Editing a minibinder against a bacterial pyridoxamine 5'-phosphate oxidase domain protein

A lone tryptophan marks this site, a surface of beta strands where small hydrophobic side chains mingle with arginines and acidic residues. The target is a bacterial pyridoxamine 5'-phosphate oxidase N-terminal domain-containing protein, and the binder is a 64-residue minibinder.

Target sequence: MPVTQSDIAPLTDAALWGYLEKAKTMRLATVTGRQAIEVSPIWFVVRLETIYFPIDPTVGDPGRAATPASRHLPVLDSNKGRVSAVIDDGEDLTNFRGVQLAGKASAVENSNLTEELLDLVLEKYFYIGHPHLEHYLSRGAVELRRWFCLVPDRIDGWDRRLLPQPPILERRILPPHLRGND

Starting binder: MERFDLDDFDDLSRLLDEEYRLQSRVARARGPGPYEFDGVTVEVSGPPPPYFSYRYPLSKVKQS

Here is the predicted structure of the unmutated complex.
């Protein structure tokens, strides 16, 4: 069941950025080719009230398949490309909190900044002994990794815990096609 | 892309609703590749994240 603007309470700027610093996954959406919308879950970090995210173009070492998220790269590299993103808590359609952003992306090529961004990703998503850490830090992966910042012209946030009952309760008991689990 | 507005929260929210409907089937997918579920192409890869990408044909999302 889709969430509409009429179903949400707006967030303050402080609540927005506080939420973004803790949230784990961004769903990045672009129009690819002429006929499709591509949506990928992407890791992201916040630095100085700006959202940055990496795209790894390939899986693993040389000769690898392109990652699914690499399909966004033509749009992300375009100064005319349009992106949208949703960041939420949700593991179901009744998402209690979330942020929607729309705008464009800008490539980050400054190596001092990309080193800081990598450190932020490691702090946010990795731990000592993480099964993917060695691969993520391999020289090939680091050298190929693309970095972008979102340049939004629109940011909207919601927190359904702030809405009066019962709309929140109704949506919570009517999960997405969990009512008709495939 | 006549009726779908990537900037419109209601339009994007409909895509996310579809994603949630597909999540259990995507979670049971084993191995890399494109999978087709109800007209949505789901690309799956191995590590590192992200492991998934959903491709929605515009005809799928253009309901009035």
């Amino acid at each position: 069941m889709p969430v509409t603007q009429s179903d949400i309470a707006p967030l303050t700027d402080a609540a927005l950025w506080g939420y973004l610093e803790k949230a784990k996954t961004m769903r990045l959406a672009t129009v690819t080719g002429r006929q499709a919308i591509e949506v990928s879950p992407i890791w992201f970090v916040v630095r100085l009230e700006t959202i940055y995210f990496p795209i790894d173009p390939t899986v693993g070492d040389p000769g690898r398949a392109a990652t699914p998220a690499s399909r966004h790269l033509p749009v992300l590299d375009s100064n005319k490309g349009r992106v949208s993103a949703v960041i939420d808590d949700g593991e179901d359609l009744t998402n209690f909190r979330g942020v929607q952003l729309a705008g464009k992306a800008s490539a980050v090529e400054n190596s001092n900044l990309t080193e800081e961004l990598l450190d932020l990703v490691l702090e946010k998503y990795f731990y000592i002994g993480h099964p993917h850490l060695e691969h993520y830090l391999s020289r090939g992966a680091v050298e190929l990794r693309r970095w972008f910042c979102l340049v939004p012209d629109r940011i909207d946030g919601w927190d359904r815990r702030l809405l009066p009952q019962p709309p929140i309760l109704e949506r919570r008991i009517l999960p997405p096609h969990l009512r008709g689990n495939d | 892309m006549e009726r779908f507005d990537l900037d419109d929260f209601d339009d994007l929210s409909r895509l996310l609703d579809e994603e949630y409907r597909l999540q259990s089937r995507v979670a049971r997918a084993r191995g890399p590749g494109p999978y087709e579920f109800d007209g949505v192409t789901v690309e799956v890869s191995g590590p590192p994240p992200p492991y998934f990408s959903y491709r929605y044909p515009l005809s799928k999302v253009k309901q009035s």

All structures here are modeled, and every effect on binding is an estimate that no experiment has tested. Each design edits the best binder so far, called the reference, and is compared with it. The starting binder is the first reference.

Design 1. With L12F/E43R/L58F, predicted binding is reduced, and the binder has no reliable placement. In the reference, helical Leu12 rests on target Val86, loop residue Leu58 lies against target Gln35 and Ile37, and Glu43 forms a salt bridge with target Arg71. Arginine would turn that attraction into repulsion, and the phenylalanines may crowd their neighbors, but the effects cannot be separated.

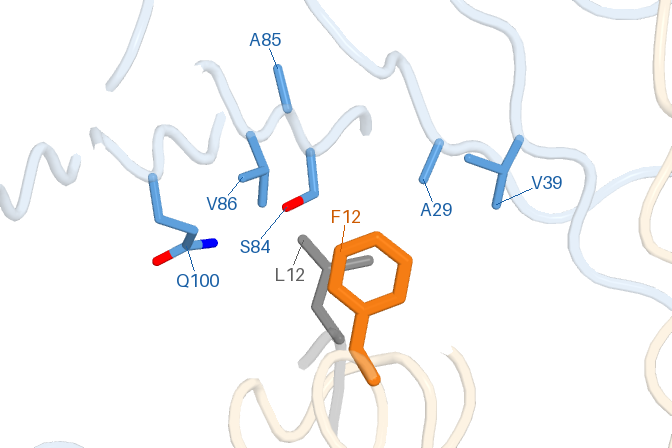
L12F near target Ala29, Ser84 and Val86, with the old side chain gray, the new one orange and target residues blue. Here and below, any dashes link polar atoms that lie close in one sampled model; the description keeps to bonds found in a majority of the models.

Design 2. F4Y improves predicted binding. Phe4, in the binder's opening loop, touches target Ile37; tyrosine keeps that contact and also reaches target Val31. The pose shifts, bringing binder Leu6 onto Ile37 and away from target Arg82 and Val83. No hydrogen bond appears for the added hydroxyl, so the benefit may come from this resettling. The design becomes the reference.

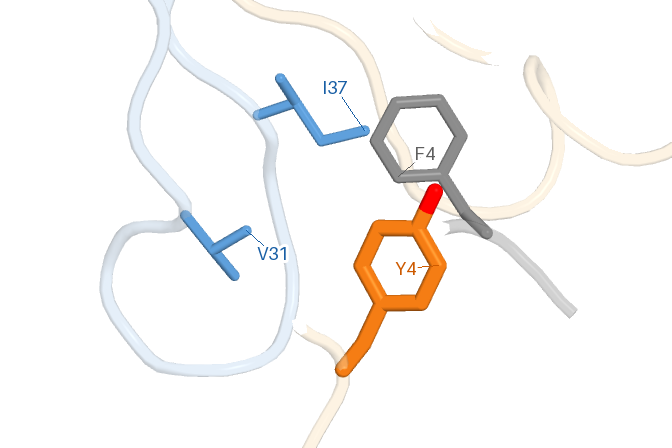
F4Y beside target Val31 and Ile37.

Design 3. For P49F, predicted binding is reduced. The loop proline lies against target Tyr136, whereas phenylalanine meets target Trp43 and His132. Elsewhere, binder Tyr4 loses target Val31 and binder Leu6 changes its packing. Proline restricts the backbone, and that restraint may be worth more here than new aromatic contacts. Pro49 stays.

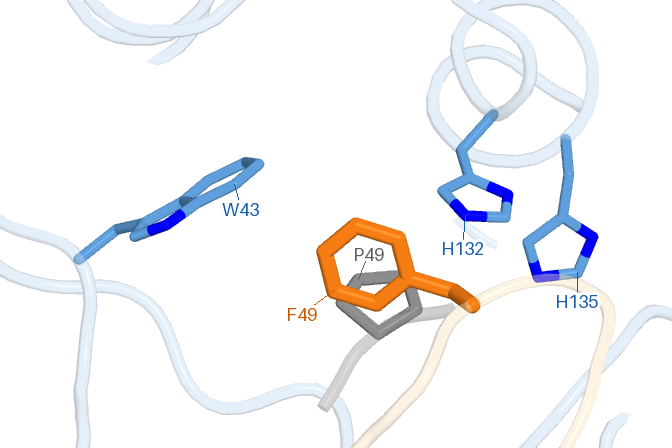
P49F with target Trp43, His132 and His135.

Design 4. F9L sharply reduces predicted binding, leaving no dependable model of the complex. In the reference, Phe9 on the binder's helix lies against target Gln100 and Trp158. Leucine is hydrophobic too, so this single edit suggests that the position needs the reach or flat face of the ring.

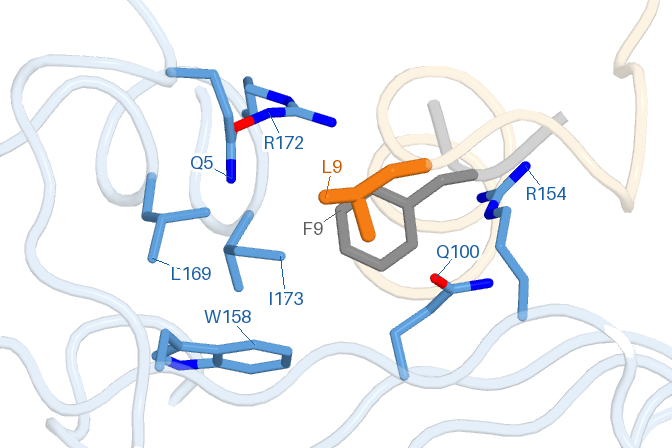
F9L amid target Gln100, Arg154 and Trp158.

Design 5. After L12A, predicted binding is greatly reduced, and the binder's position becomes uncertain. Leu12 reaches from the helix to target Ser84, Ala85 and Val86. Alanine suits a helix well, so the likelier problem is that its methyl group is too short to cover this strand.

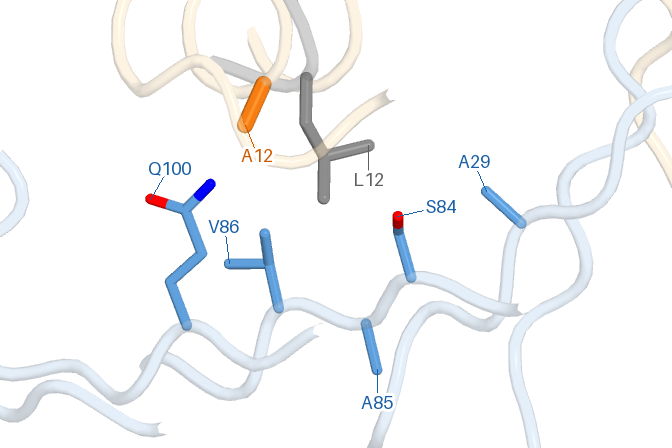
L12A facing target Ser84, Ala85 and Val86.

Design 6. L6Q/R55N/Y56F/L58Y strongly reduces predicted binding, and no convincing pose emerges. In the reference, Leu6 sits against target Ala29, Ile37 and Ser84, Arg55 pairs with target Glu38, and Tyr56 and Leu58 follow the target strand around Ile37. Glutamine brings an amide to a largely nonpolar spot and asparagine gives up the salt bridge. Either could be costly, though neither is tested alone.

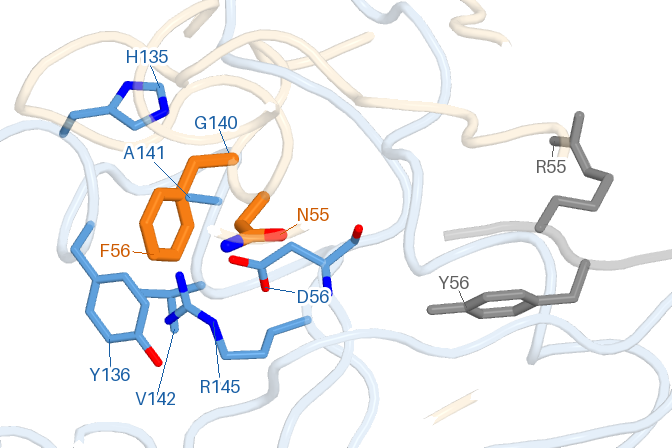
R55N/Y56F, with target Asp56, His135 and Tyr136 drawn.

Design 7. Predicted binding for L12P/F52L/Y54M/R55K is much reduced, with no trustworthy pose to inspect. Proline probably distorts the helix where Leu12 meets target Val86. The other edits alter the binder's third strand, where Phe52 touches target Pro41, Tyr54 pairs its backbone with target Val39, and Arg55 engages target Glu38. The damage could lie in either region.

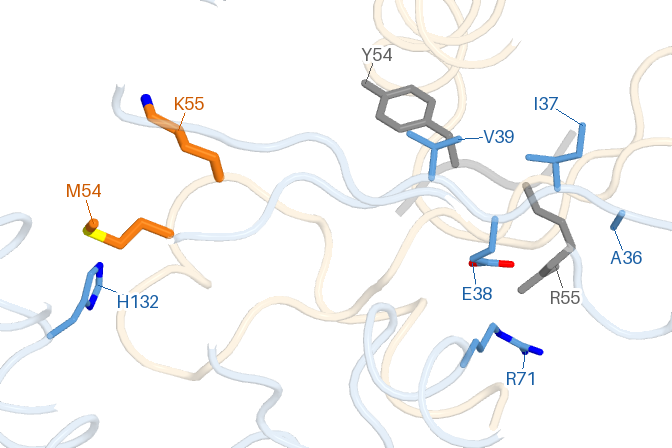
R55K/Y54M alongside target Glu38, Val39 and Arg71.

Design 8. P48I/R55G/L58Y leaves predicted binding severely reduced and the arrangement unresolved. In the reference, Pro48 touches target His132 and Leu58 touches target Gln35 and Ile37. Glycine at binder position 55 removes the charge that pairs with target Glu38 and tends to loosen a strand, which makes it a plausible but unproven cause.

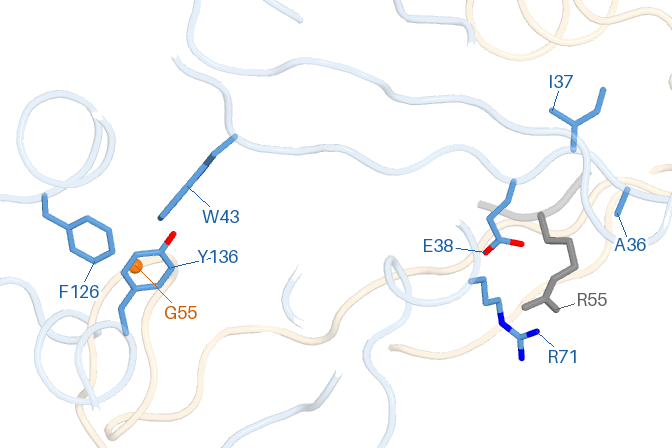
R55G near target Ala36, Glu38 and Arg71.

Design 9. With V61I, predicted binding is reduced. Both side chains touch target Ile37 from the binder's closing loop. Binder Tyr4, however, loses its own contact with Ile37, while binder Tyr51 gains a hydrogen bond to target Asp56. Perhaps the extra carbon crowds a shared patch, although the contacts do not settle this.

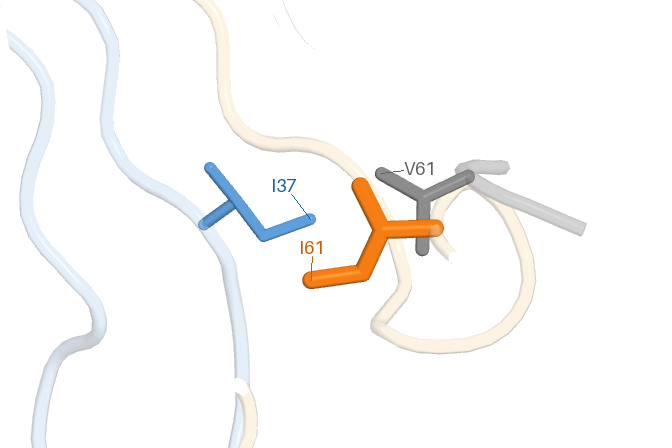
V61I next to target Ile37.

Design 10. L6F/D10Q/E19S greatly reduces predicted binding, and the binder cannot be placed with confidence. Phenylalanine may be too bulky for the space Leu6 occupies between target Ala29 and Ile37. On the helix, serine forfeits the salt bridge from Glu19 to target Arg27, while Asp10 has no consistent target contact to lose. Design 2 remains the reference.

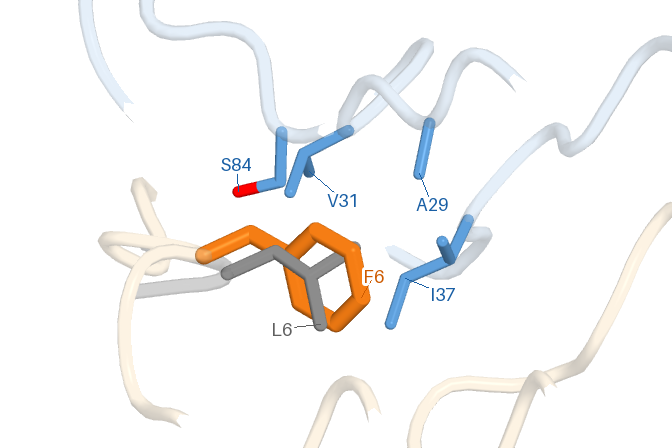
L6F among target Ala29, Val31, Ile37 and Ser84.

Design 11. With D7E/Y20R/S24A/Y54F, predicted binding is improved. Arg20 reaches target Leu93, where the reference tyrosine has no lasting contact. Ala24 has no regular partner, and Phe54 keeps the backbone hydrogen bond to target Val39. Glu7 only grazes target Arg154, giving up the backbone bond Asp7 makes there and its salt bridge to target Arg82. The pose shifts, adding packing from binder Leu6 and Leu12 but losing other hydrogen bonds. These mixed changes do not clearly explain the gain. All four edits enter the reference.

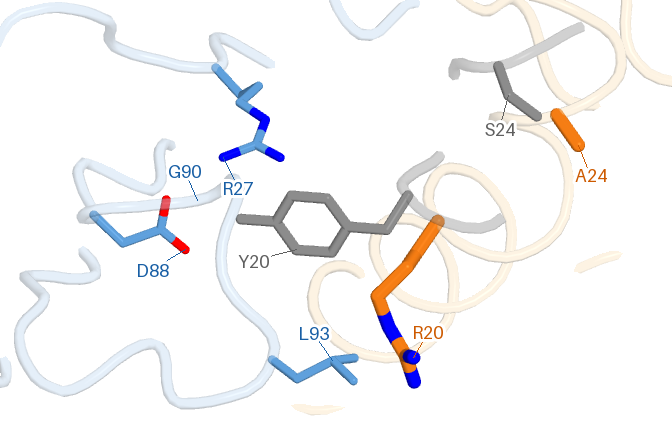
Y20R/S24A with target Arg27, Asp88 and Leu93.

Design 12. L16M/E19T/R30G greatly improves predicted binding. On the helix, Met16 keeps leucine's contacts with target Arg27 and Val86 and adds target Val39. Thr19 trades a salt bridge with Arg27 for packing on that same valine, while binder loop position 30 remains without a steady partner. As the pose shifts, Glu7 picks up the links to target Arg82 and Arg154, and Leu6 regains its backbone bond to target Ser84. Better coverage of Val39 may contribute, but no single edit can take the credit. This is now the reference.

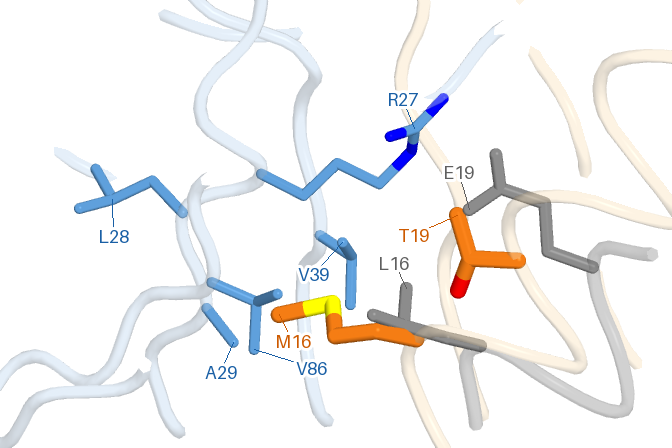
L16M/E19T beside target Arg27, Val39 and Val86.

Design 13. For L6E/F9Y/R20L/P48Y, predicted binding is strongly reduced. Glu6 loses all of leucine's contacts, as might be expected of a charge facing target Ala29, Val31 and Ile37. In the shifted pose, Tyr9 retains only target Gln100 from phenylalanine's broad footprint, and Leu20 touches target Gly90 instead of forming arginine's salt bridge to target Asp88. Tyr48 keeps proline's partners, target Trp43 and His132.

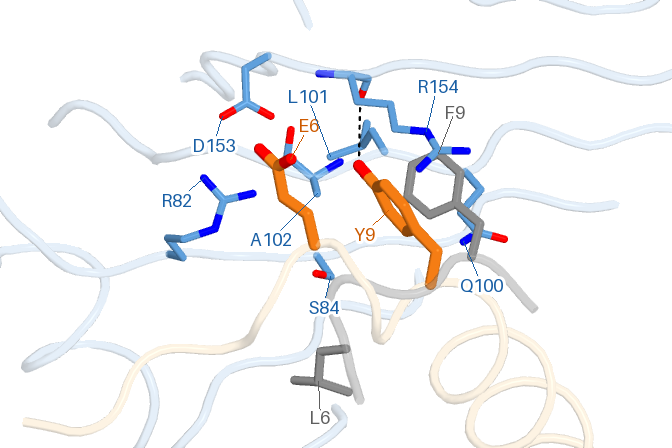
F9Y/L6E near target Ser84, Gln100 and Arg154.

Design 14. E7W/F9L/S53V/Y56L sharply reduces predicted binding. Trp7 spreads over target Arg82 through Ser84 but cannot form the salt bridge. Leu9 covers less surface than phenylalanine, Val53 loses serine's hydrogen bond to target Glu38, and Leu56 keeps its backbone pairing but leaves target Val39. Design 4 makes F9L a likely contributor.

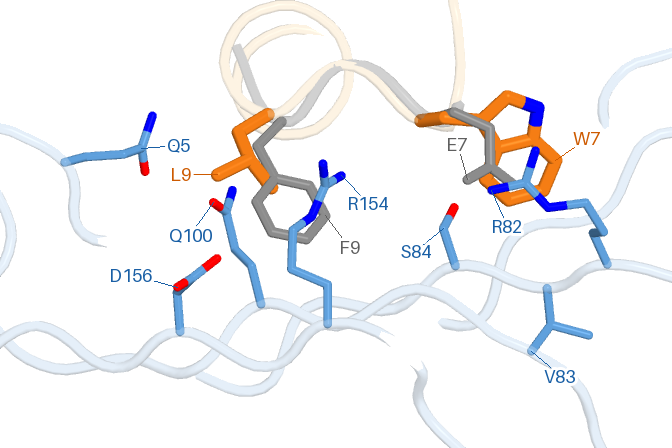
E7W/F9L with target Arg82, Gln100 and Arg154.

Design 15. Predicted binding for L6A/S13F/M16E/R55K is greatly reduced, and the model finds no settled complex. Alanine shortens a well-packed loop side chain, and Glu16 puts a charge by target Val39 and Val86, probably unwelcome despite nearby target Arg27. Phe13 adds bulk where serine only brushes target Gln100, while Lys55 preserves the positive charge beside target Glu38.

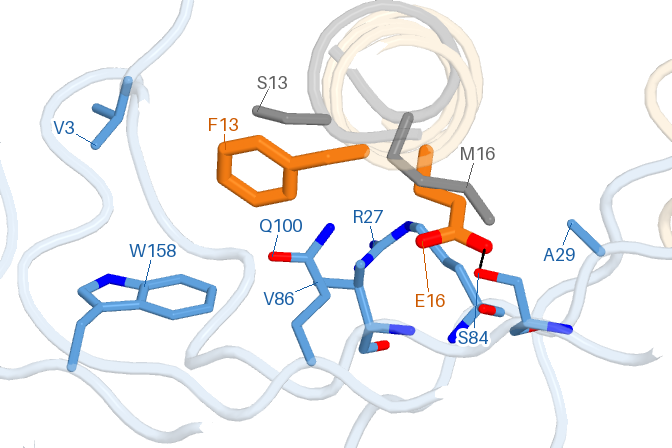
M16E/S13F near target Arg27, Val86 and Gln100.

Design 16. L6Q/Q23W/E43T severely reduces predicted binding, with no credible pose. Glutamine again makes binder position 6 polar. The other edits replace Gln23, which hydrogen-bonds to target Arg27, and Glu43, which pairs with target Arg71. Three separate parts of the interface are disturbed together, so the blame cannot be assigned.

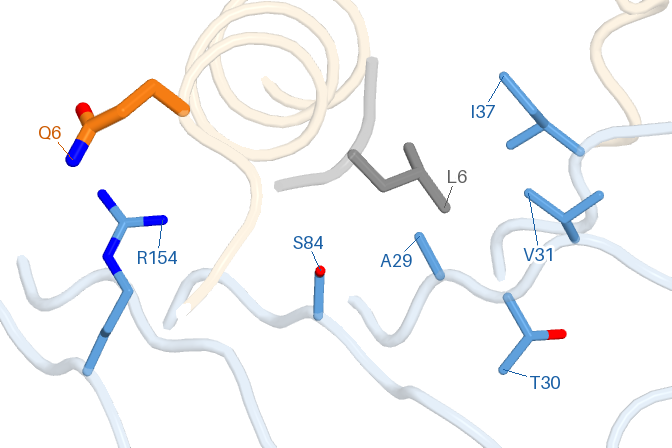
L6Q among target Ala29, Thr30, Val31 and Ile37.

Design 17. With S13D/M16L/S45P, predicted binding is much reduced. The pose shifts, Leu16 holds only target Val86, and binder Thr19 leaves target Val39. Pro45 loses serine's loop contact with target Pro68, while Asp13, like serine, hardly reaches target Gln100. The uncovering of Val39 fits the reading of design 12, though the methionine is again not tested alone.

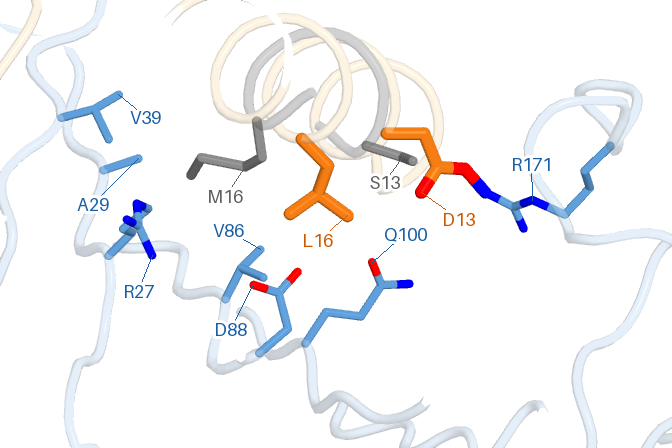
M16L/S13D with target Val39, Val86 and Gln100.

Design 18. Y4F/E7D/F9L/S45P greatly reduces predicted binding. Phe4 and Asp7 keep the contacts of the residues they replace. Leu9, however, loses target Leu101, Ala102 and Arg154, and Pro45 again leaves target Pro68, so these two edits are the likelier causes. The reference stands.

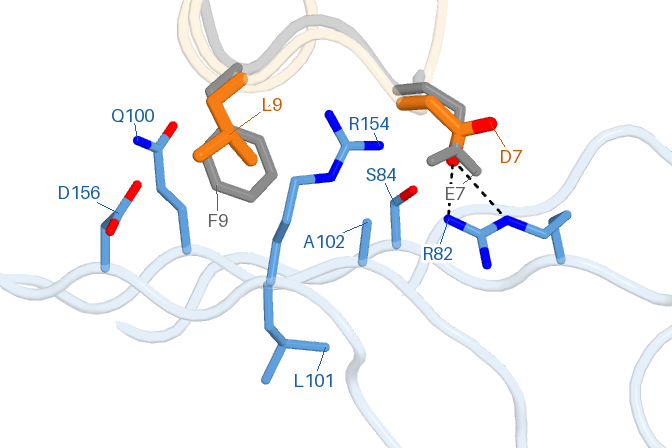
F9L/E7D beside target Arg82, Gln100, Ala102 and Arg154.

The best binder overall is design 12, which carries F4Y/D7E/L16M/E19T/Y20R/S24A/R30G/Y54F. Its predicted binding is greatly improved over the start, and its interface is modeled with confidence.

Final binder: MERYDLEDFDDLSRLMDETRRLQARVARAGGPGPYEFDGVTVEVSGPPPPYFSFRYPLSKVKQS

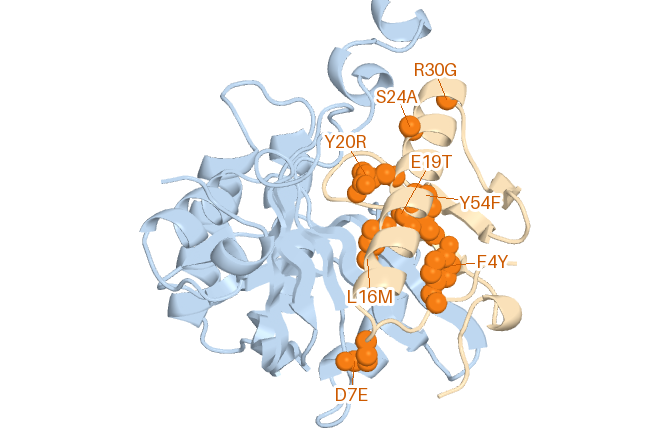
The whole final complex, with the target pale blue, the binder pale orange and side chains that differ from the start as orange spheres.

The predictions favor a binder that covers the target's strands with well-fitted hydrophobic side chains. The clearest cases are Phe9, whose ring spans target Gln100 to Ala102, and Leu12 against target Val86, since shrinking either alone is very costly. Leu6, by target Ala29 and Ile37, also seems to need its size and nonpolar character, although it is only ever changed alongside other residues. Tyrosine is preferred to phenylalanine at position 4, and Met16 and Thr19 over target Val39 belong to the most favorable set of edits.

Around this core, the favored binder pairs the backbone of Phe54, Tyr56 and Leu58 with target Val39, Ile37 and Gln35, and lays a proline-rich loop against target Trp43. Its Glu7, Glu43 and Arg20 meet opposite charges at target Arg82, Arg71 and Asp88, though design 12 shows that a salt bridge can be traded away. The predictions argue against replacing Pro49 with phenylalanine or enlarging Val61 to isoleucine. More tentatively, because the edits come in groups, they disfavor polar side chains at binder positions 6 and 16, proline at 12 or 45, and replacing Arg55.